Q: The target is a DUF86 domain-containing protein, or possibly one domain of it: MDLQTRVLTIISDIDRFFRDYEKITSEGAIQDADTTRFHAISMVLFTILNLSFELGEEVIGYRHAGLPSTYRDIFRILWEEKLIDENIREKMSHMVYYRNRLAHQYAGLNREDIDAIISNIDVIKNYIQKMKVALKEVSSC

The starting binder is an antibody Fv: VH: EVQLQESGPSLVKPSQTLSLTCSVTGVEEDEMSGNWIRKFPGNKFEYMGYILVSGRTYYNPSLKSRISFTRDTSKNQFYLKLNSVTTEDTATYYCAISYKNIWGAGTTVTVSS VL: DVVMTQSPVSLPVSLGDQASISCRSSQSLVNIGGNNYLHWFLQKPGQSPKLLIYKASYRASGVPDRFSGSGSGTDFTFKISRVEAEDLGVYFCFQGLYLPYTFGGGTKLEIK

Co-folded model of the target and the binder:
């Protein structure tokens, strides 16, 4: 699968999972007793984070900016290439912590982790938009 | 301190599959990318490929039909399989990560009957 | 594949001499952001390679300032201002821009 096809697929999936996110959150506050909505939002957020990190990894590859060693390293490299600002770098680096906590939850939902991700949803959207712009800049060269 | 260590057989017979493990210690991250490089007798290096943080792989086209990488993130390990080896696959095999450009100590694999 | 041509193959020196190693690539190693993805490694006998210079001119952490790199595009130079005994070994240039990444043939730095 070539780079353009991989990137378009990732972006399409991100858009789809954000539509799921909006549907789930538009139905009002998620009550602690509503385990169905908590599990749904947890999976959706986990998937959005993973796809967001993967998109950054693809942007780094497309721009020939080296090879990131870890998820946090993706954001350092993007910042050094001037594709994201310090606020985005810092916030997205913190999302790695929350993604890892979601990956290791065995017994149930952690409301505080989900709330932390949701409180940064606009930063995640902004990051994705910056990655889309970075891909267009390479195309026009 | 981050450290990488290769492990696996030192002798493999022609036509068999070479399997190597890279173990990473001293890292706080759950997922890491990894690289495999080998050095032939005579100081010739060959980049074999990578496994990205996301798990996506790249293989050198010279090895593409014979090579695969996998990983176990719970163990901080990544693996190399090289099928159908010949004596020309005799080399010292290194794993490496881009973080501070750290290489393992290397493991010498001889392919002979 | 990008061909990396390194010269000389062997570089005999006296301690305290300046040493200079050339590396030429078959394609420009400049990425879109203007960085040269050319790196220099030293491998001493029985050891794994150690990074000395990255992105053509930046010294890796802990590398003494007698080591330097320069050049851009396709022509790169590595220098040691005053060779010390611990500097002996084989030096490799490496391009990390185009897959598969490729290495130069090496330069053996040895006492004459």
């Amino acid at each position: 699968m070539d780079l353009q096809t991989r990137v378009l697929t990732i972006i399409s999936d991100i858009d789809r999972f954000f539509r799921d996110y909006e549907k789930i959150t538009s139905e009002g506050a998620i009550q602690d007793a509503d385990t169905t909505r908590f599990h749904a939002i947890s999976m959706v957020l986990f998937t959005i984070l993973n796809l967001s990190f993967e998109l950054g990894e693809e942007v780094i590859g497309y721009r020939h900016a080296g090879l990131p060693s870890t998820y946090r390293d993706i954001f350092r490299i993007l910042w050094e290439e001037k594709l994201i600002d310090e606020n985005i770098r810092e916030k997205m680096s913190h999302m790695v912590y929350y993604r890892n906590r979601l990956a290791h939850q065995y017994a149930g939902l952690n409301r505080e982790d989900i709330d932390a991700i949701i409180s940064n949803i606009d930063v995640i959207k902004n990051y994705i938009q910056k990655m889309k712009v970075a891909l267009k800049e390479v195309s026009s060269c | 301190e981050v450290q990488l260590q290769e492990s696996g057989p030192s002798l493999v017979k022609p036509s068999q599959t070479l399997s190597l493990t890279c173990s990473v210690t001293g890292v706080e991250e759950d997922e890491m990318s990894g690289n495999w490089i080998r050095k032939f007798p005579g100081n010739k290096f060959e980049y074999m490929g990578y496994i990205l943080v996301s798990g996506r792989t790249y293989y050198n086209p010279s090895l593409k039909s014979r090579i695969s990488f996998t990983r176990d993130t719970s163990k901080n390990q990544f693996y190399l399989k090289l099928n159908s080896v010949t004596t020309e696959d005799t080399a010292t095999y290194y794993c490496a990560i881009s973080y501070k450009n750290i290489w393992g100590a290397g493991t010498t694999v001889t392919v002979s009957s | 594949d990008v061909v990396m041509t390194q010269s000389p193959v062997s570089l005999p020196v006296s301690l305290g001499d300046q040493a200079s190693i050339s590396c030429r690539s078959s394609q420009s190693l400049v990425n879109i952001g203007g960085n040269n993805y050319l790196h220099w490694f030293l491998q001493k006998p029985g050891q794994s390679p150690k990074l000395l210079i990255y992105k053509a001119s930046y010294r890796a952490s802990g590398v003494p300032d007698r080591f330097s790199g320069s050049g851009s595009g396709t022509d790169f130079t590595f220098k040691i201002s005053r060779v010390e005994a611990e500097d002996l070994g084989v030096y490799f240039c490496f391009q990390g821009l185009y897959l598969p990444y490729t290495f130069g043939g090496g330069t053996k730095l040895e006492i004459k």

Where does it sit on the target?

A: Over the target's loop from H64 to T70 and the flanking helices, which present acidic E54, E57 and E58 and basic R72 and R99. Numbering is sequential along each chain, not by an antibody scheme. All structures and effects on binding here come from computation, not experiment.

Q: What does heavy-chain L52E, in CDR-H2, do?

A: Computed binding stays about level. The leucine lies against target E57 and L67. Glutamate keeps the L67 contact but brings a like charge near E57, apparently at little net cost. The starting sequence remains the working design.

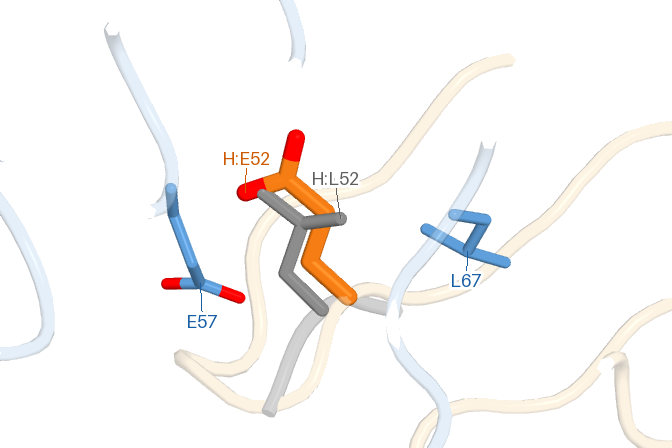
Heavy-chain L52E by target E57 and L67, with the old side chain gray, the new one orange and target residues blue. The close-ups each come from a single predicted structure, whose polar contacts are dashed; the text goes by what most predictions agree on, which may be fewer bonds.

Q: And heavy-chain Y50F, in the same loop?

A: The modelled interaction hardly changes, and the mutation is not kept. Either ring rests on target L67, which suggests the hydroxyl adds little.

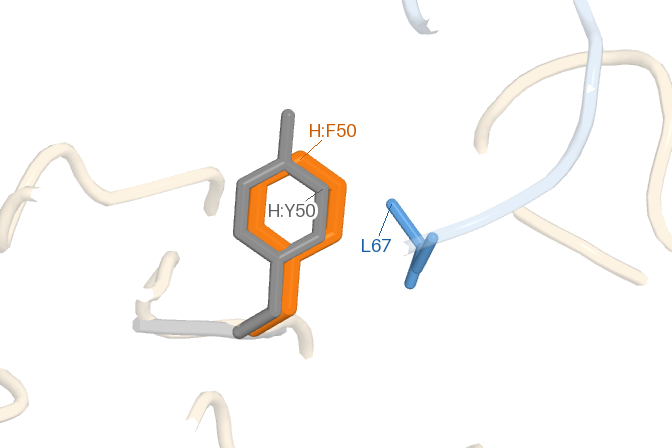
Heavy-chain Y50F beside target L67.

Q: How about heavy-chain V53P, also in CDR-H2?

A: This variant is expected to be a stronger binder and becomes the working design. Valine touches target T70 and Y71 and makes a backbone hydrogen bond to E57. Proline, lacking an amide hydrogen, gives up that bond but keeps the other contacts and adds P68, which heavy-chain L52 now reaches too. A snugger fit or a stiffer loop may account for the gain.

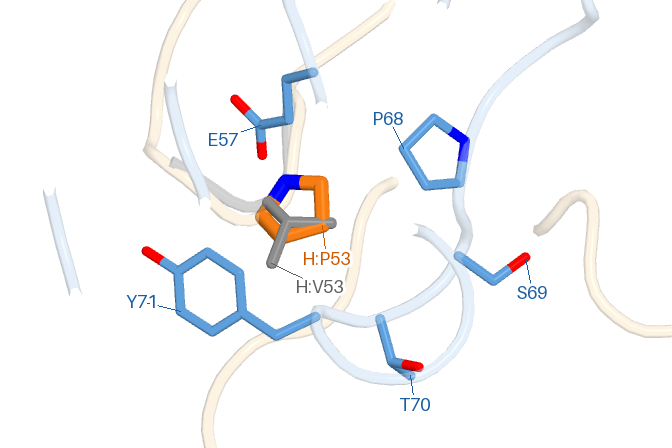
Heavy-chain V53P with target E57, P68, S69, T70 and Y71.

Q: What follows from heavy-chain E31D, in CDR-H1?

A: Computed binding is essentially unchanged, so E31 stays. Both acids lie against target Y71 and form a salt bridge with R99, so the shorter side chain seems to serve as well.

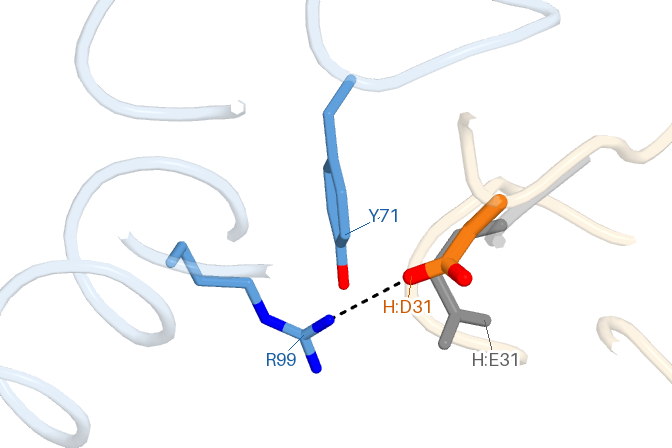
Heavy-chain E31D near target Y71 and R99.

Q: What about heavy-chain E29Q in CDR-H1 with S54K in CDR-H2?

A: The modelled interaction gets much weaker, and both are dropped. Position 29 loses its salt bridge to target R72 and its T70 contact, turning to N100. Lysine at 54 gains a salt bridge to target E54 but forfeits the serine's hydrogen bonds to E57. Heavy-chain K100 also ends up near the like-charged target R76. The new ion pair seems not to repay these costs, though neither mutation can be singled out.

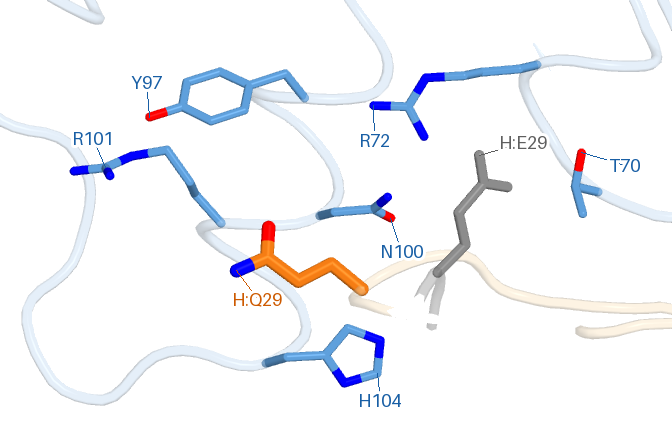
Heavy-chain E29Q among target T70, R72, Y97, N100, R101 and H104.

Q: And heavy-chain E31Y with Y99F, in CDR-H3?

A: Computed binding goes down, so neither is kept. Tyrosine at 31 still touches target Y71, but offers R99 only contact and a hydrogen bond in place of a salt bridge. Position 99 keeps its backbone hydrogen bond to target S69. The lost charge is a plausible cause, though the pairing leaves that open.

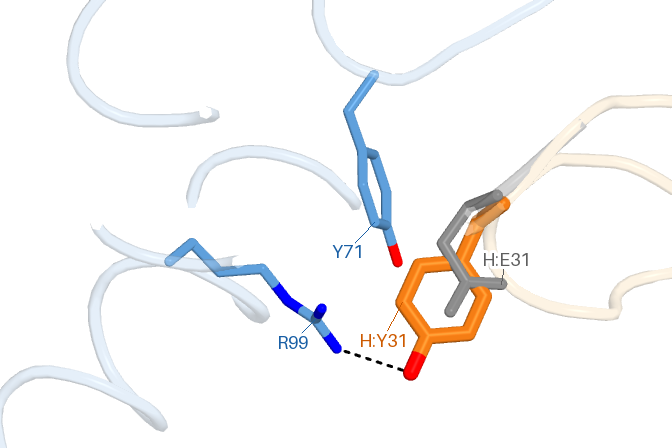
Heavy-chain E31Y with target Y71 and R99.

Q: What happens with light-chain Y37I in CDR-L1 and Y101W in CDR-L3?

A: The modelled interaction is about as strong as before, and the working design stands. Y37 touches target A65 and hydrogen-bonds to its backbone and to E81, whereas isoleucine only grazes H64. Tryptophan at 101 leans on target L67, as tyrosine does. Either Y37's bonds matter little or the mutations offset each other.

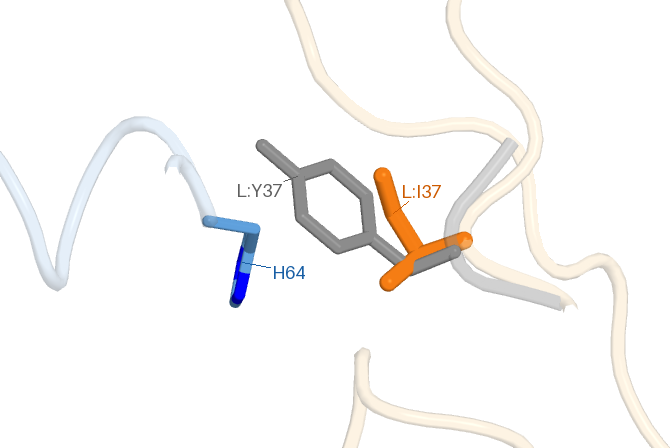
Light-chain Y37I near target H64, with the old binder laid onto the new pose.

Q: How does heavy-chain E31H with P53F fare?

A: It is expected to be a weaker binder and is set aside. Histidine keeps the contact with target Y71 but loses the R99 salt bridge. Phenylalanine spreads further than proline, adding target E57, S69 and I74, while heavy-chain S54 loses its backbone bond to E57. The missing charge, crowding by the ring, or both could be responsible.

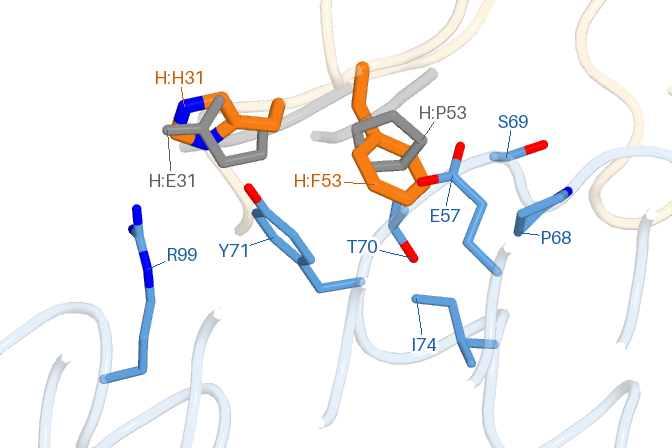
Heavy-chain P53F and E31H with target E57, P68, S69, T70, Y71, I74 and R99.

Q: What about light-chain Y37R with G96V, in CDR-L3?

A: Computed binding goes up, and both join the working design. Arginine gives up the tyrosine's hydrogen bonds and only brushes target H64, A65 and G66. Glycine at 96 skims target G66, while valine has no lasting contact with the target. The contacts do not explain the gain, and neither mutation can be credited alone.

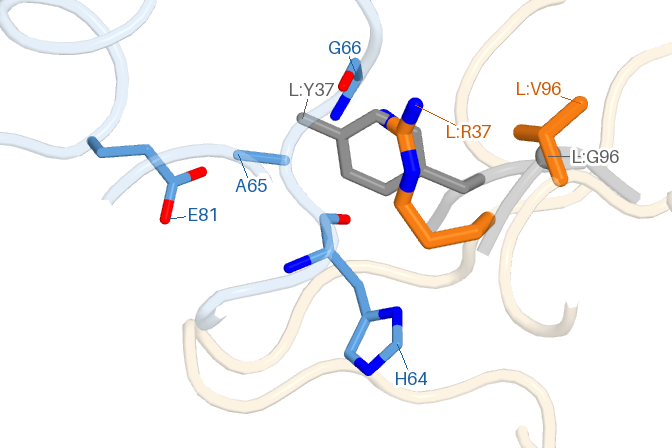
Light-chain Y37R and G96V near target H64, A65, G66 and E81.

Q: And heavy-chain S33D, in CDR-H1?

A: Computed binding goes down sharply, so serine stays. Aspartate keeps the backbone-to-backbone hydrogen bond with target S69 and even adds another bond to it, but heavy-chain E29 loses close contact with R72, and P53 with P68. Pressing a charge against this uncharged stretch of loop probably costs more in lost hydration than the bond returns.

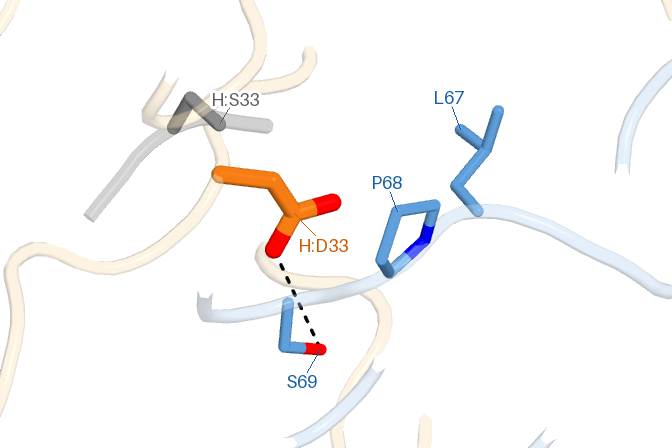
Heavy-chain S33D against target L67, P68 and S69.

Q: What do heavy-chain R56W in CDR-H2 and light-chain N31L in CDR-L1 do together?

A: The variant is expected to be a far weaker binder and is discarded. R56 forms a salt bridge with target E58, despite lying near R6, and N31 hydrogen-bonds to the backbone of target R63 and H64. Neither hydrophobic replacement could reproduce those bonds, but the variant's placement is too uncertain to describe new contacts.

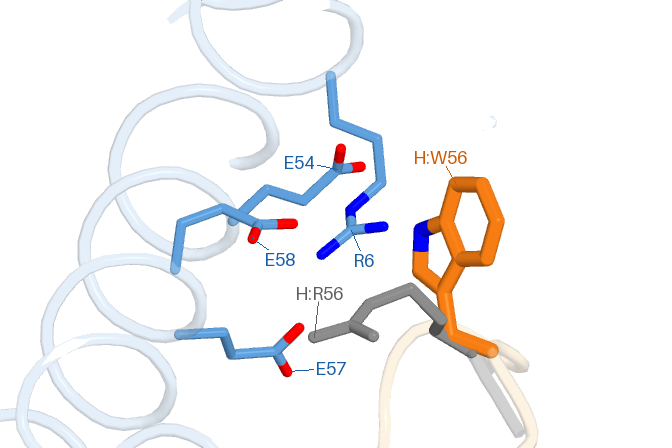
Heavy-chain R56W by target R6, E54, E57 and E58, with the variant laid onto the earlier design's pose.

Q: How about heavy-chain L52V and S54G with S98E, in CDR-H3?

A: The modelled interaction gets far weaker, and none is retained. Valine touches target E57 as leucine does. Glycine keeps the backbone bond to E57 but loses the one from serine's hydroxyl. Glutamate at 98 keeps the backbone bond to target S69, adding contact with G66 and a hydrogen bond to the L67 backbone. The missing hydroxyl and another charge against the loop are both suspects.

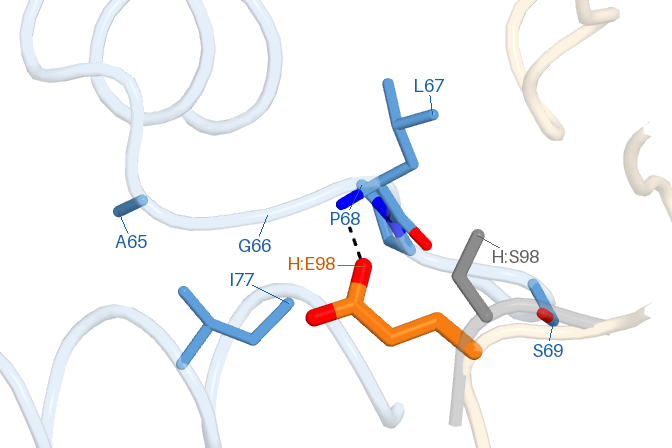
Heavy-chain S98E with target A65, G66, L67, P68, S69 and I77.

Q: What about heavy-chain D30P and S33T in CDR-H1, plus light-chain N35H in CDR-L1?

A: The modelled interaction gets stronger, and all three enter the working design. Aspartate at 30 only grazes target N100, whereas proline settles against N100 and H104; heavy-chain E29 and E31 gain hydrogen bonds to those residues, respectively. Threonine keeps the backbone bond to target S69, nestles against L67 and S69, and bonds to the P68 backbone. Histidine loses asparagine's hydrogen bond to target E81. A better-seated CDR-H1 is a likely explanation, though no mutation is isolated.

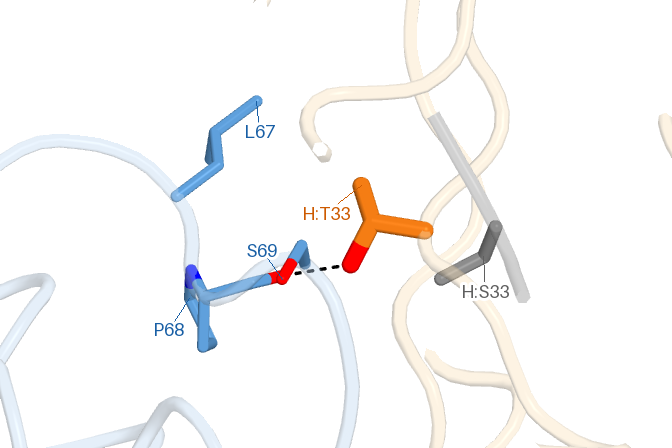
Heavy-chain S33T with target L67, P68 and S69.

Q: And heavy-chain S98G and Y99S, with light-chain G33A in CDR-L1?

A: Computed binding holds roughly steady, and these are not adopted. S98 rests on target S69 and Y99 just brushes it; their replacements only skim L67 and S69. Alanine makes firmer contact with target E81 than glycine does. These CDR-H3 side chains seem to contribute little here, unless the alanine compensates.

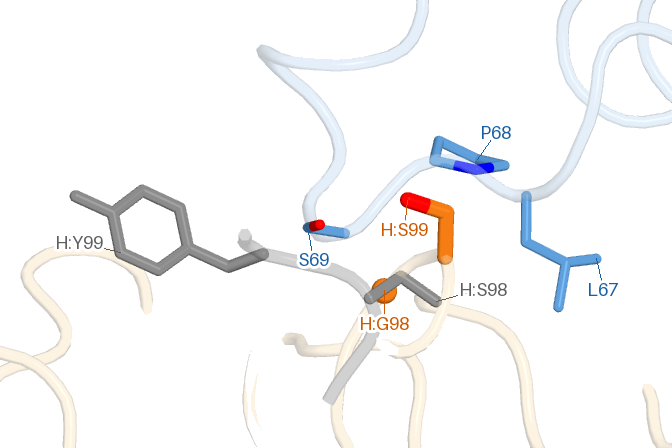
Heavy-chain Y99S and S98G near target L67, P68 and S69, with the old binder laid onto the new pose.

Q: Which design comes out best overall?

A: The one with heavy-chain D30P, S33T and V53P and light-chain N35H, Y37R and G96V. Its interface is confidently predicted, and it is expected to be a much stronger binder than the start: VH: EVQLQESGPSLVKPSQTLSLTCSVTGVEEPEMTGNWIRKFPGNKFEYMGYILPSGRTYYNPSLKSRISFTRDTSKNQFYLKLNSVTTEDTATYYCAISYKNIWGAGTTVTVSS VL: DVVMTQSPVSLPVSLGDQASISCRSSQSLVNIGGHNRLHWFLQKPGQSPKLLIYKASYRASGVPDRFSGSGSGTDFTFKISRVEAEDLGVYFCFQVLYLPYTFGGGTKLEIK

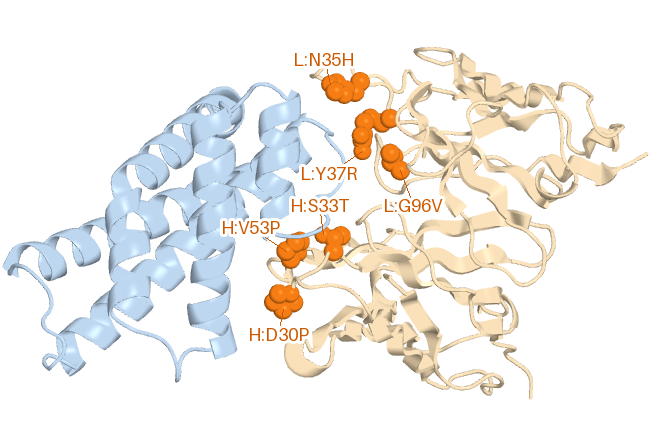
The final complex, target pale blue and binder pale orange, with side chains that differ from the start as orange spheres.

Q: So what does this target want from a binder?

A: The predictions favor close, uncharged contact with its central loop and matched charges around it. That means a small neutral side chain at heavy-chain 33, rings at heavy-chain 50 and light-chain 101 against target L67, and proline at heavy-chain 53 against T70 and Y71.

On the heavy chain they also favor acids at 29 and 31 for target R72 and R99, serine at 54 for E57, and arginine at 56 for E58, with light-chain N31 holding the target backbone at R63 and H64. Those preferences, like proline at heavy-chain 30 and the light-chain mutations, rest on combined changes.

The clearest thing to avoid is aspartate at heavy-chain 33. Trading the surrounding salt bridges and hydrogen bonds for bulk also looks risky, since extra contacts alone do not ensure stronger predicted binding.